Client: The target is a DUF3006 domain-containing protein: MVSDGTYTAVVDRFEGELAVLLLEADGETVDELVLDGEELPEAGRHVDAVLTVTLVDGETQEFAYEVDQTETRSERAQRRFDSLSQRLPTDEDGSDST

The starting nanobody is: QVQLVESGGGLVQAGGSLRLSCAASGFTDSIALMGWYRQAPGKEREFVAAILVIGDSTYYADSVKGRFTISRDNAKNTVYLQMNSLKPEDTAVYYCAVSERRFIRSPSYYKYWGQGTQVTVSS

Computed backbone of the complex, before any changes:
């Protein structure tokens, strides 16, 4: 359930010009938000960007790009990828979208 | 004012199929999402599927992915839910819902609701 307040949003993917963001509360995804990518701050217009969003009356009021959180999550993903790449030069199924 | 009328519910055996329809009238230009929720006795309403009015992007609950398909007819403001490979766990009242917001799963943002249509899947 999503109510007014402040949420962490993570850009999950783009569908053409639309961005799909995962809204998080307490480390759990609580909803998905779909909007034009141009509504995001320019720095946050990429997959895995982490933002803070404020909701009032169900309207997104403000997005703030969270550079530190984005870098932290990216570093964790890169370390995971590097570990897997030592074993994945082959065309094996089962790798996530690396 | 928007009115939503569901149809197509009924009794079906497990493994069977049903197609639900929802006709919207009084439609306004502010509608962003059309979708389906379901509610089993003693449970809260559960998101099933939604479709964006512009661009026709679709979204599904994990429990129905691969079995259910949402679609719409642009000319008629009608949304459909094709339900295949039905299971007894799919038994519920299915509600059509419409939102002016782009939050896919939270029922509080769906402002308009139909009366519901019963789907019963027997084993």
């Amino acid at each position: 359930m999503v109510s007014d307040g402040t949420y962490t949003a993570v850009v999950d993917r783009f569908e053409g010009e639309l961005a799909v963001l995962l809204l998080e509360a307490d480390g759990e995804t609580v909803d998905e938000l779909v909007l034009d990518g141009e509504e995001l701050p320019e720095a946050g217009r990429h997959v895995d960007a982490v933002l803070t969003v404020t909701l009032v009356d169900g309207e997104t009021q403000e997005f703030a790009y969270e550079v530190d959180q984005t870098e932290t999550r990216s570093e964790r993903a890169q370390r995971r990828f590097d570990s897997l790449s030592q074993r994945l030069p082959t065309d094996e199924d089962g790798s996530d979208s690396t | 004012q928007v009115q939503l009328v569901e149809s197509g519910g009924g009794l079906v055996q497990a493994g069977g199929s049903l197609r639900l329809s929802c006709a919207a009238s009084g439609f306004t230009d502010s509608i962003a999402l059309m979708g389906w929720y379901r509610q089993a006795p003693g449970k809260e309403r559960e998101f099933v599927a939604a479709i964006l009015v512009i661009g026709d992007s679709t979204y599904y609950a994990d429990s129905v992915k691969g079995r259910f398909t949402i679609s719409r007819d642009n000319a008629k403001n009608t949304v459909y839910l094709q339900m295949n490979s039905l299971k007894p766990e799919d038994t519920a009242v299915y509600y059509c819902a419409v939102s002016e917001r782009r939050f896919i799963r939270s029922p509080s943002y769906y402002k308009y609701w139909g009366q519901g249509t019963q789907v019963t899947v027997s084993s």

Where do they meet?

Consultant: The binder's CDR3 loop pairs backbone to backbone with the target strand from Asp31 to Val34, also reaching target Val2 and Asp57 to Glu59. CDR2 lies against target Glu15 and Val34. Numbering is sequential along each chain, not by an antibody scheme. Every structure and binding outcome here is predicted rather than measured.

Client: With that nanobody as the template, what do Arg101Gly, Arg102Thr, Phe103Val and Ser106Leu do?

Consultant: They are expected to hurt badly. The candidate has no reliable pose, so its contacts are unknown. It gives up side chains that form a salt bridge with target Glu59 and a hydrogen bond with target Asp31, but no single substitution can be blamed.

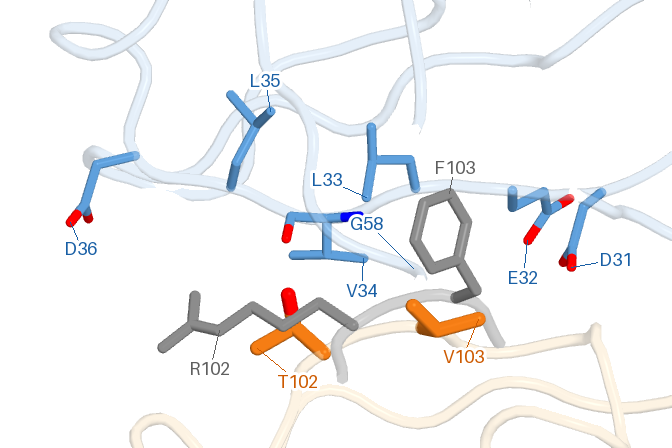
Phe103Val and Arg102Thr are overlaid on the template's pose near target Asp31 to Asp36, with old side chains gray, new ones orange and target residues blue. In every panel, a dashed line is a polar contact in that particular model; the text goes by what most predictions agree on, which may be fewer bonds.

Client: What about Tyr59His, Phe103Asn, Ile104Thr and Ser106Gly?

Consultant: The modelled interaction gets much weaker, and the placement is uncertain. In the template, binder Phe103 and Ile104 cover target Leu23, Leu33, Val34 and Leu55. Polar replacements may suit that greasy surface poorly.

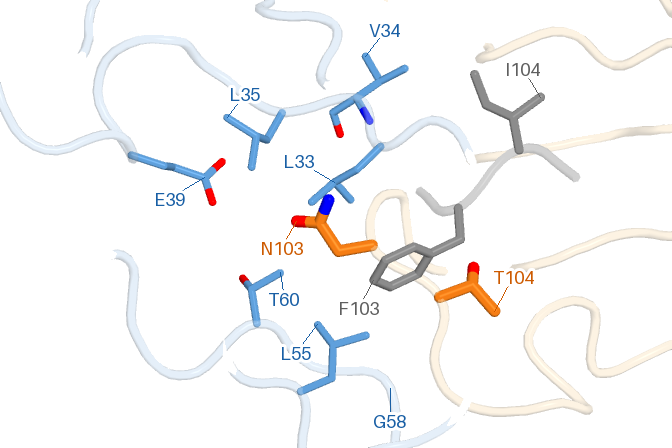
Phe103Asn and Ile104Thr are overlaid on the template's pose near target Leu33, Val34 and Leu55.

Client: And Leu52Asn alone?

Consultant: It is predicted to be deleterious. Binder Leu52 rests on target Val34. No dependable pose emerges for asparagine, but an amide is plausibly a poorer partner for valine's methyl groups.

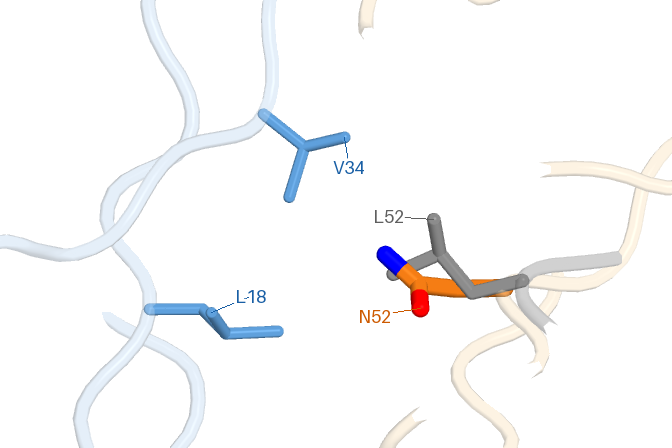
Leu52Asn is shown beside target Leu18 and Val34.

Client: How do Tyr59Phe, Ser106Asp and Tyr109Glu fare?

Consultant: They are computed to be highly unfavorable, with no settled pose. Binder Ser106 normally bonds to target Asp31, and binder Tyr109 covers target Val2 and Gly58. New carboxylates there may be repelled by this acidic site.

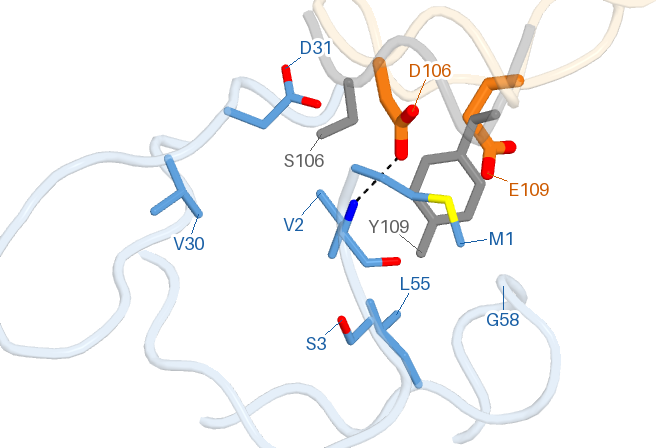
Ser106Asp and Tyr109Glu appear with target Val2, Asp31 and Gly58.

Client: What of Leu52Met, Tyr59Ile, Phe103Trp and Ser108Tyr?

Consultant: That set is expected to reduce affinity sharply. Isoleucine cannot keep binder Tyr59's hydrogen bond to target Glu15, and tryptophan may crowd the target's leucines. Without a trustworthy pose, the cause stays open.

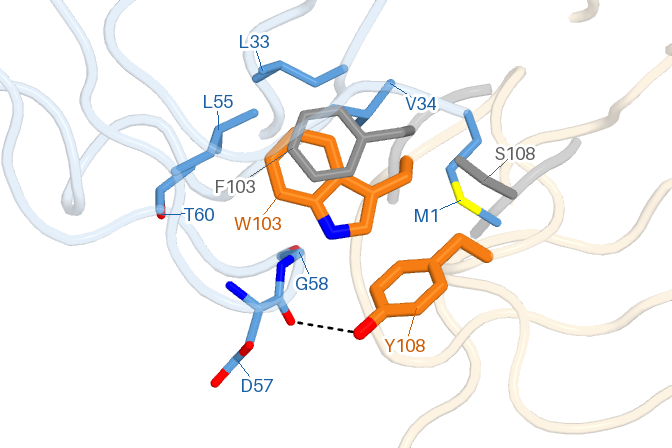
Phe103Trp and Ser108Tyr appear with target Met1, Leu33 and Leu55.

Client: And Arg102Leu, Ser106Val and Tyr109Ile?

Consultant: These are predicted to be strongly deleterious, and the candidate cannot be placed reliably. Losing the serine hydroxyl that bonds to target Val2 and Asp31 may matter, as may losing the ring over target Gly58.

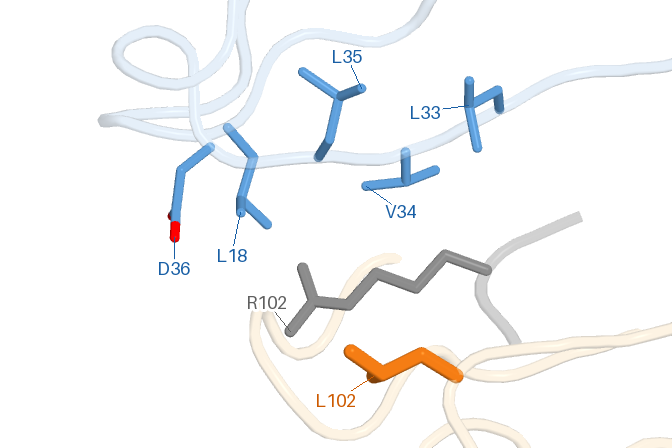
Arg102Leu is overlaid on the template's pose near target Leu33, Val34 and Leu35.

Client: What does Tyr109Phe do by itself?

Consultant: It is expected to help, and this candidate becomes the template. The ring still lies against target Val2 and Gly58, although binder Ser106 loses its bond to the target's Val2 backbone. Position 109 seems to need no hydroxyl, and phenylalanine may be easier to bury.

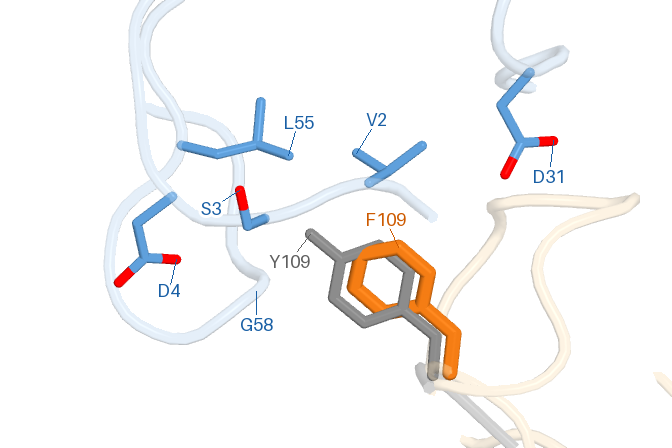
Tyr109Phe is shown with target Val2, Ser3 and Gly58.

Client: How about Tyr59Phe, Arg102Thr and Phe103Val?

Consultant: Together they are computed to be favorable, and all enter the template. Binder Phe59 gives up the bond to target Glu15 and meets target Glu32 as well as Val34. Binder Thr102 keeps the backbone pairing with target Val34 and adds a side-chain hydrogen bond to that backbone. Binder Val103 touches target Val2 and Asp31 instead of the leucines, while binder Arg101 gains a salt bridge to target Asp57. Threonine and valine favor extended strands, which may steady the pairing, though the credit is shared.

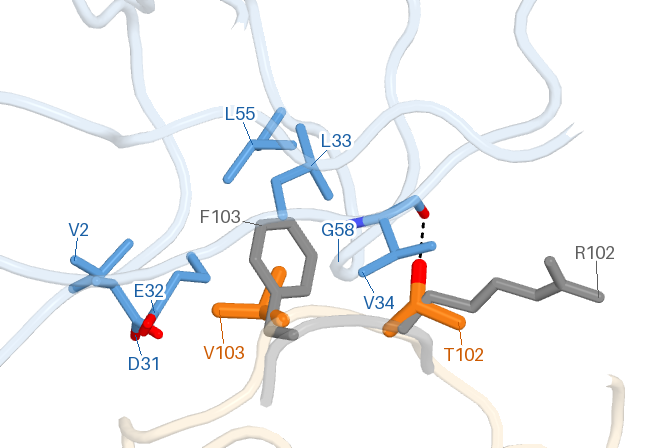
Phe103Val and Arg102Thr appear with target Val2 and Asp31 to Val34.

Client: What happens with Leu52Asn, Glu100Arg and Ile104Val?

Consultant: The modelled interaction becomes far weaker. Binder Val104 keeps its backbone bonds but no longer reaches target Val34, and binder Thr102 loses its side-chain bond there. Binder Asn52 still touches that valine, while Arg100 finds no steady partner. Poorer coverage of target Val34 is a plausible cause.

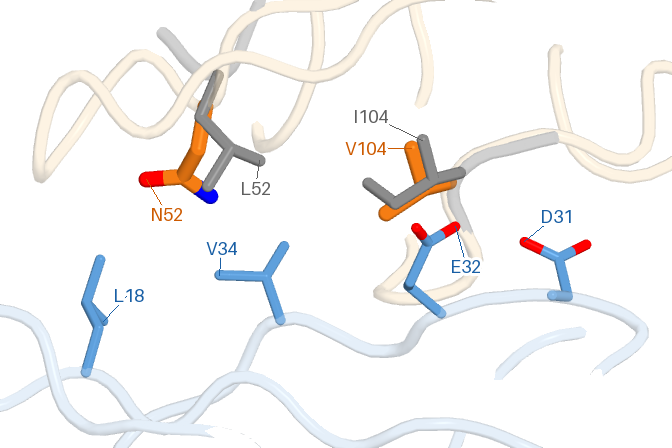
Ile104Val and Leu52Asn are shown with target Glu32 and Val34.

Client: And Ser57Tyr, Phe59Tyr, Thr102Tyr and Arg105Tyr?

Consultant: They are expected to hurt considerably. Binder Tyr57 leans on target Glu15 and Leu18 without serine's hydrogen bond, and binder Tyr59 only grazes the surface. Threonine's extra bond to target Val34 and arginine's salt bridge to target Glu32 disappear. The rings apparently cannot repay those losses.

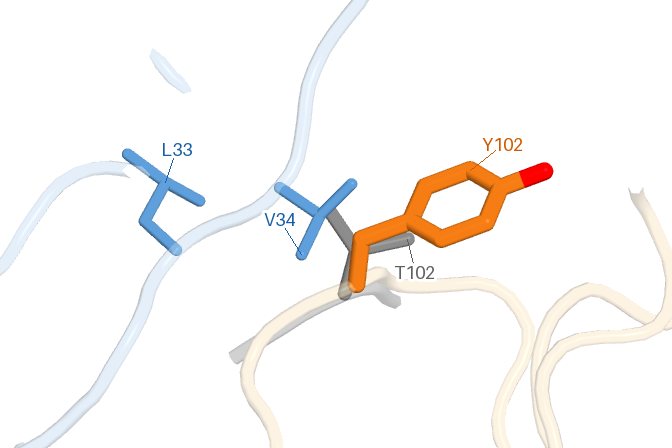
Thr102Tyr is shown beside target Leu33 and Val34.

Client: What about Ala32Lys, Leu52Asn and Ser108Tyr?

Consultant: This candidate is computed to be very unfavorable. Binder Lys32 makes no lasting contact, and Tyr108 trades a bond to target Val2 for contact with target Met1. Binder Asn52 stays on target Val34, but binder Thr102 and Ser106 lose side-chain bonds to the strand. Leu52Asn is a suspect, given its result alone.

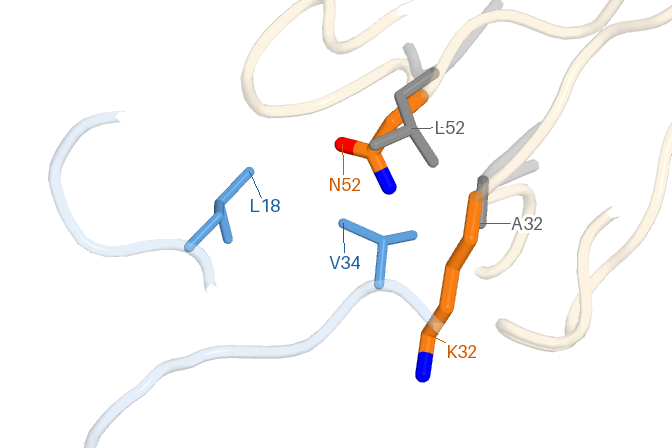
Leu52Asn and Ala32Lys are shown with target Leu18 and Val34.

Client: How do Leu52Ile, Phe59Ala, Val103Glu and Phe109Tyr compare with the template?

Consultant: They are expected to reduce affinity greatly, leaving no convincing pose. Alanine removes the ring covering target Glu32 and Val34, and glutamate puts negative charge where valine meets target Asp31. Either could contribute, as could the restored tyrosine.

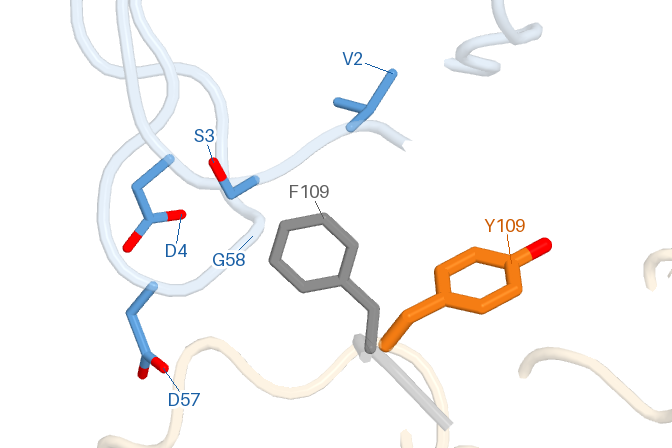
Phe109Tyr is overlaid on the template's pose near target Val2, Ser3 and Gly58.

Client: And Ala32Lys, Ser57Leu, Glu100Arg and Ser108Tyr?

Consultant: The combination is predicted to be beneficial and becomes the template. Binder Leu57 rests against target Glu15, and binder Tyr108 against target Met1 and Ser3, each replacing a hydrogen bond with packing. Binder Ser106 loses its side-chain bond to target Asp31. Binder Lys32 and Arg100 have no stable contacts, though their charge may complement the acidic target from a distance. No substitution's share is isolated.

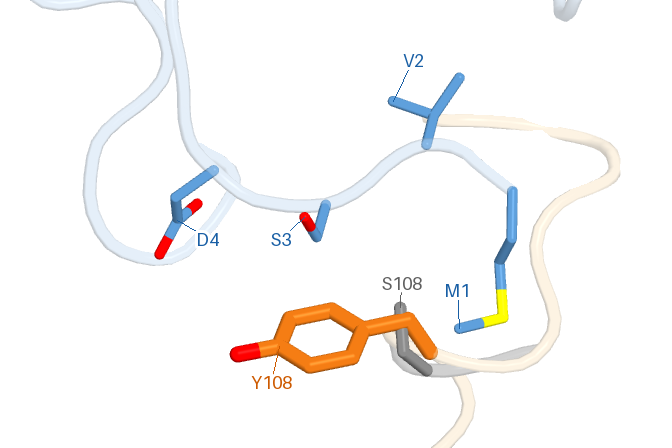
Ser108Tyr appears with target Met1 to Asp4.

Client: What do Arg101Gly, Ser106Arg and Tyr108Gln do?

Consultant: They make the modelled interaction much weaker. Glycine forfeits the salt bridges to target Asp57 and Glu59, binder Arg106 loses hold of target Val2, and binder Gln108 keeps only target Met1. Positive charge at 106 apparently cannot stand in for these contacts.

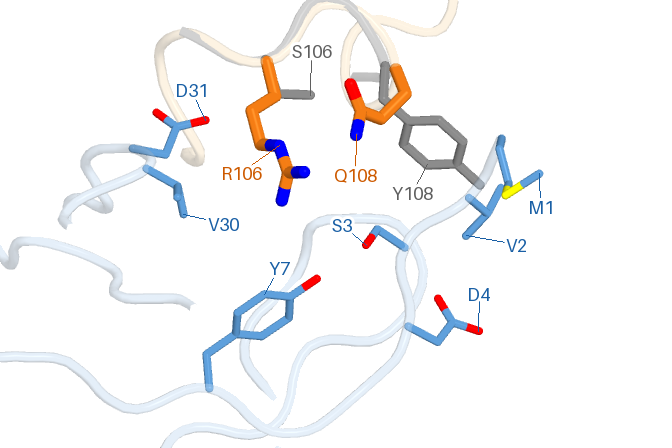
Ser106Arg and Tyr108Gln appear with target Met1, Val2, Ser3 and Asp31.

Client: What of Leu57Ser, Val103Phe, Ser106Leu and Phe109Trp?

Consultant: A strongly deleterious effect is predicted. Binder Ser57 regains its bond to target Glu15, binder Phe103 returns to the target's leucines, and binder Trp109 bonds to target Asp31. However, binder positions 103 and 106 leave target Val2, and the salt bridge to target Asp57 goes, which may outweigh those gains.

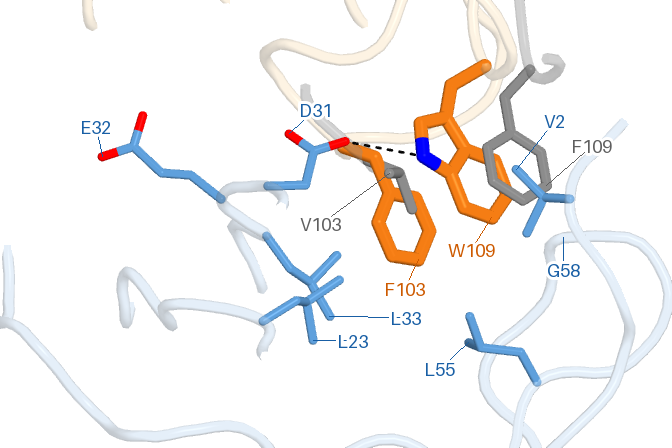
Val103Phe and Phe109Trp are shown with target Val2, Leu23, Asp31, Leu33 and Leu55.

Client: And Ser106Gln alone?

Consultant: It is expected to hurt. Glutamine keeps serine's contacts, but binder Val103 comes away from target Val2, and binder Tyr108 from target Ser3. The longer side chain may displace its neighbors.

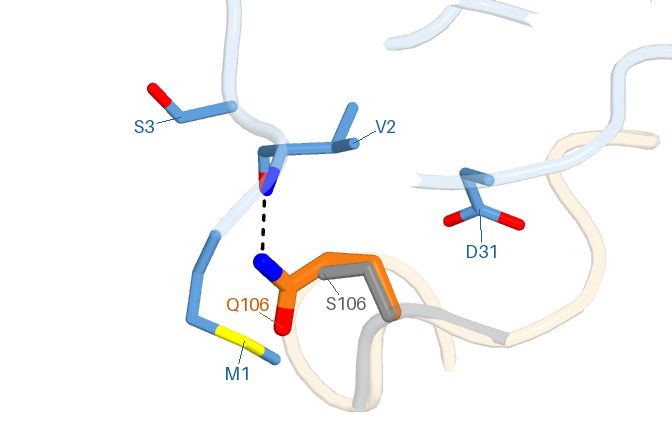
Ser106Gln is shown with target Val2, Ser3 and Asp31.

Client: How about Leu57Phe?

Consultant: That is predicted to be neutral, so the template keeps leucine. The ring stays on target Glu15 and also reaches target Leu18, with no evident benefit.

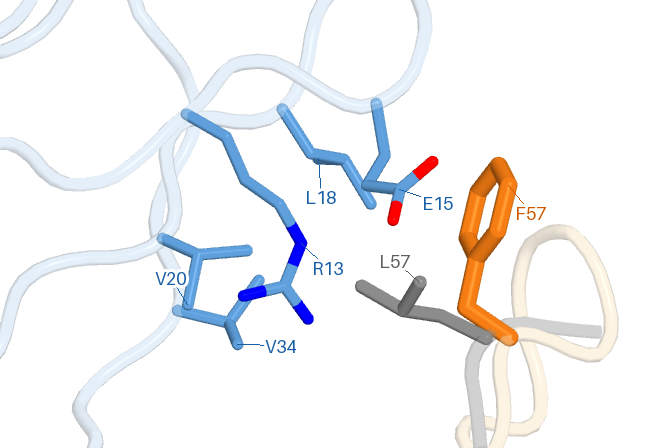
Leu57Phe appears with target Glu15 and Leu18.

Client: What happens with Thr102Lys, Val103Phe and Ile104Val?

Consultant: They are computed to be markedly unfavorable. Backbone pairing survives, but target Val34 loses threonine's extra bond and isoleucine's packing. Binder Phe103 reaches the target's leucines while leaving target Val2, and binder Arg101 loses its salt bridge to target Asp57. Pairing alone seems insufficient.

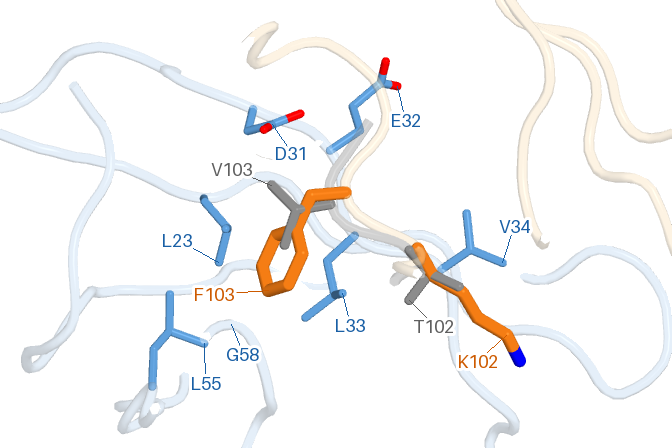
Val103Phe and Thr102Lys appear with target Leu23, Leu33, Val34 and Leu55.

Client: Which candidate is best overall?

Consultant: The one carrying Ala32Lys, Ser57Leu, Tyr59Phe, Glu100Arg, Arg102Thr, Phe103Val, Ser108Tyr and Tyr109Phe: QVQLVESGGGLVQAGGSLRLSCAASGFTDSIKLMGWYRQAPGKEREFVAAILVIGDLTFYADSVKGRFTISRDNAKNTVYLQMNSLKPEDTAVYYCAVSRRTVIRSPYFYKYWGQGTQVTVSS

Its interface is confidently modelled, and its predicted binding is far stronger than the starting nanobody's.

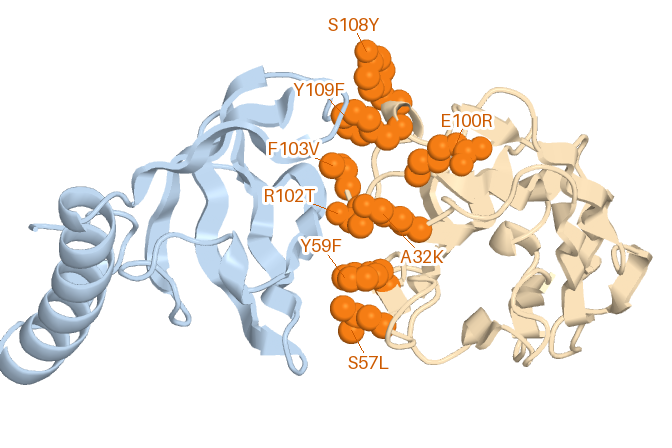
The whole complex shows the target in pale blue and the binder in pale orange, with side chains that differ from the start as orange spheres.

Client: So what does this target want from a binder?

Consultant: The predictions favor binder residues 102 to 105 pairing with the target's Asp31 to Val34 strand, with threonine at 102 for an extra hydrogen bond and compact valine at 103. They favor hydrophobic binder Leu52, Phe59 and Ile104 around target Val34, and binder Arg101 and Arg105 facing target Asp57, Glu59 and Glu32. Against the target's N-terminus, they favor small Ser106 and aromatic Tyr108 and Phe109 on the binder. Binder position 57 accepts leucine or phenylalanine.

Single substitutions argue against asparagine at binder position 52, glutamine at 106 and tyrosine at 109. Combined substitutions suggest, less firmly, avoiding new acidic residues at the interface, a shorter side chain at 104, and the loss of either salt-bridging arginine.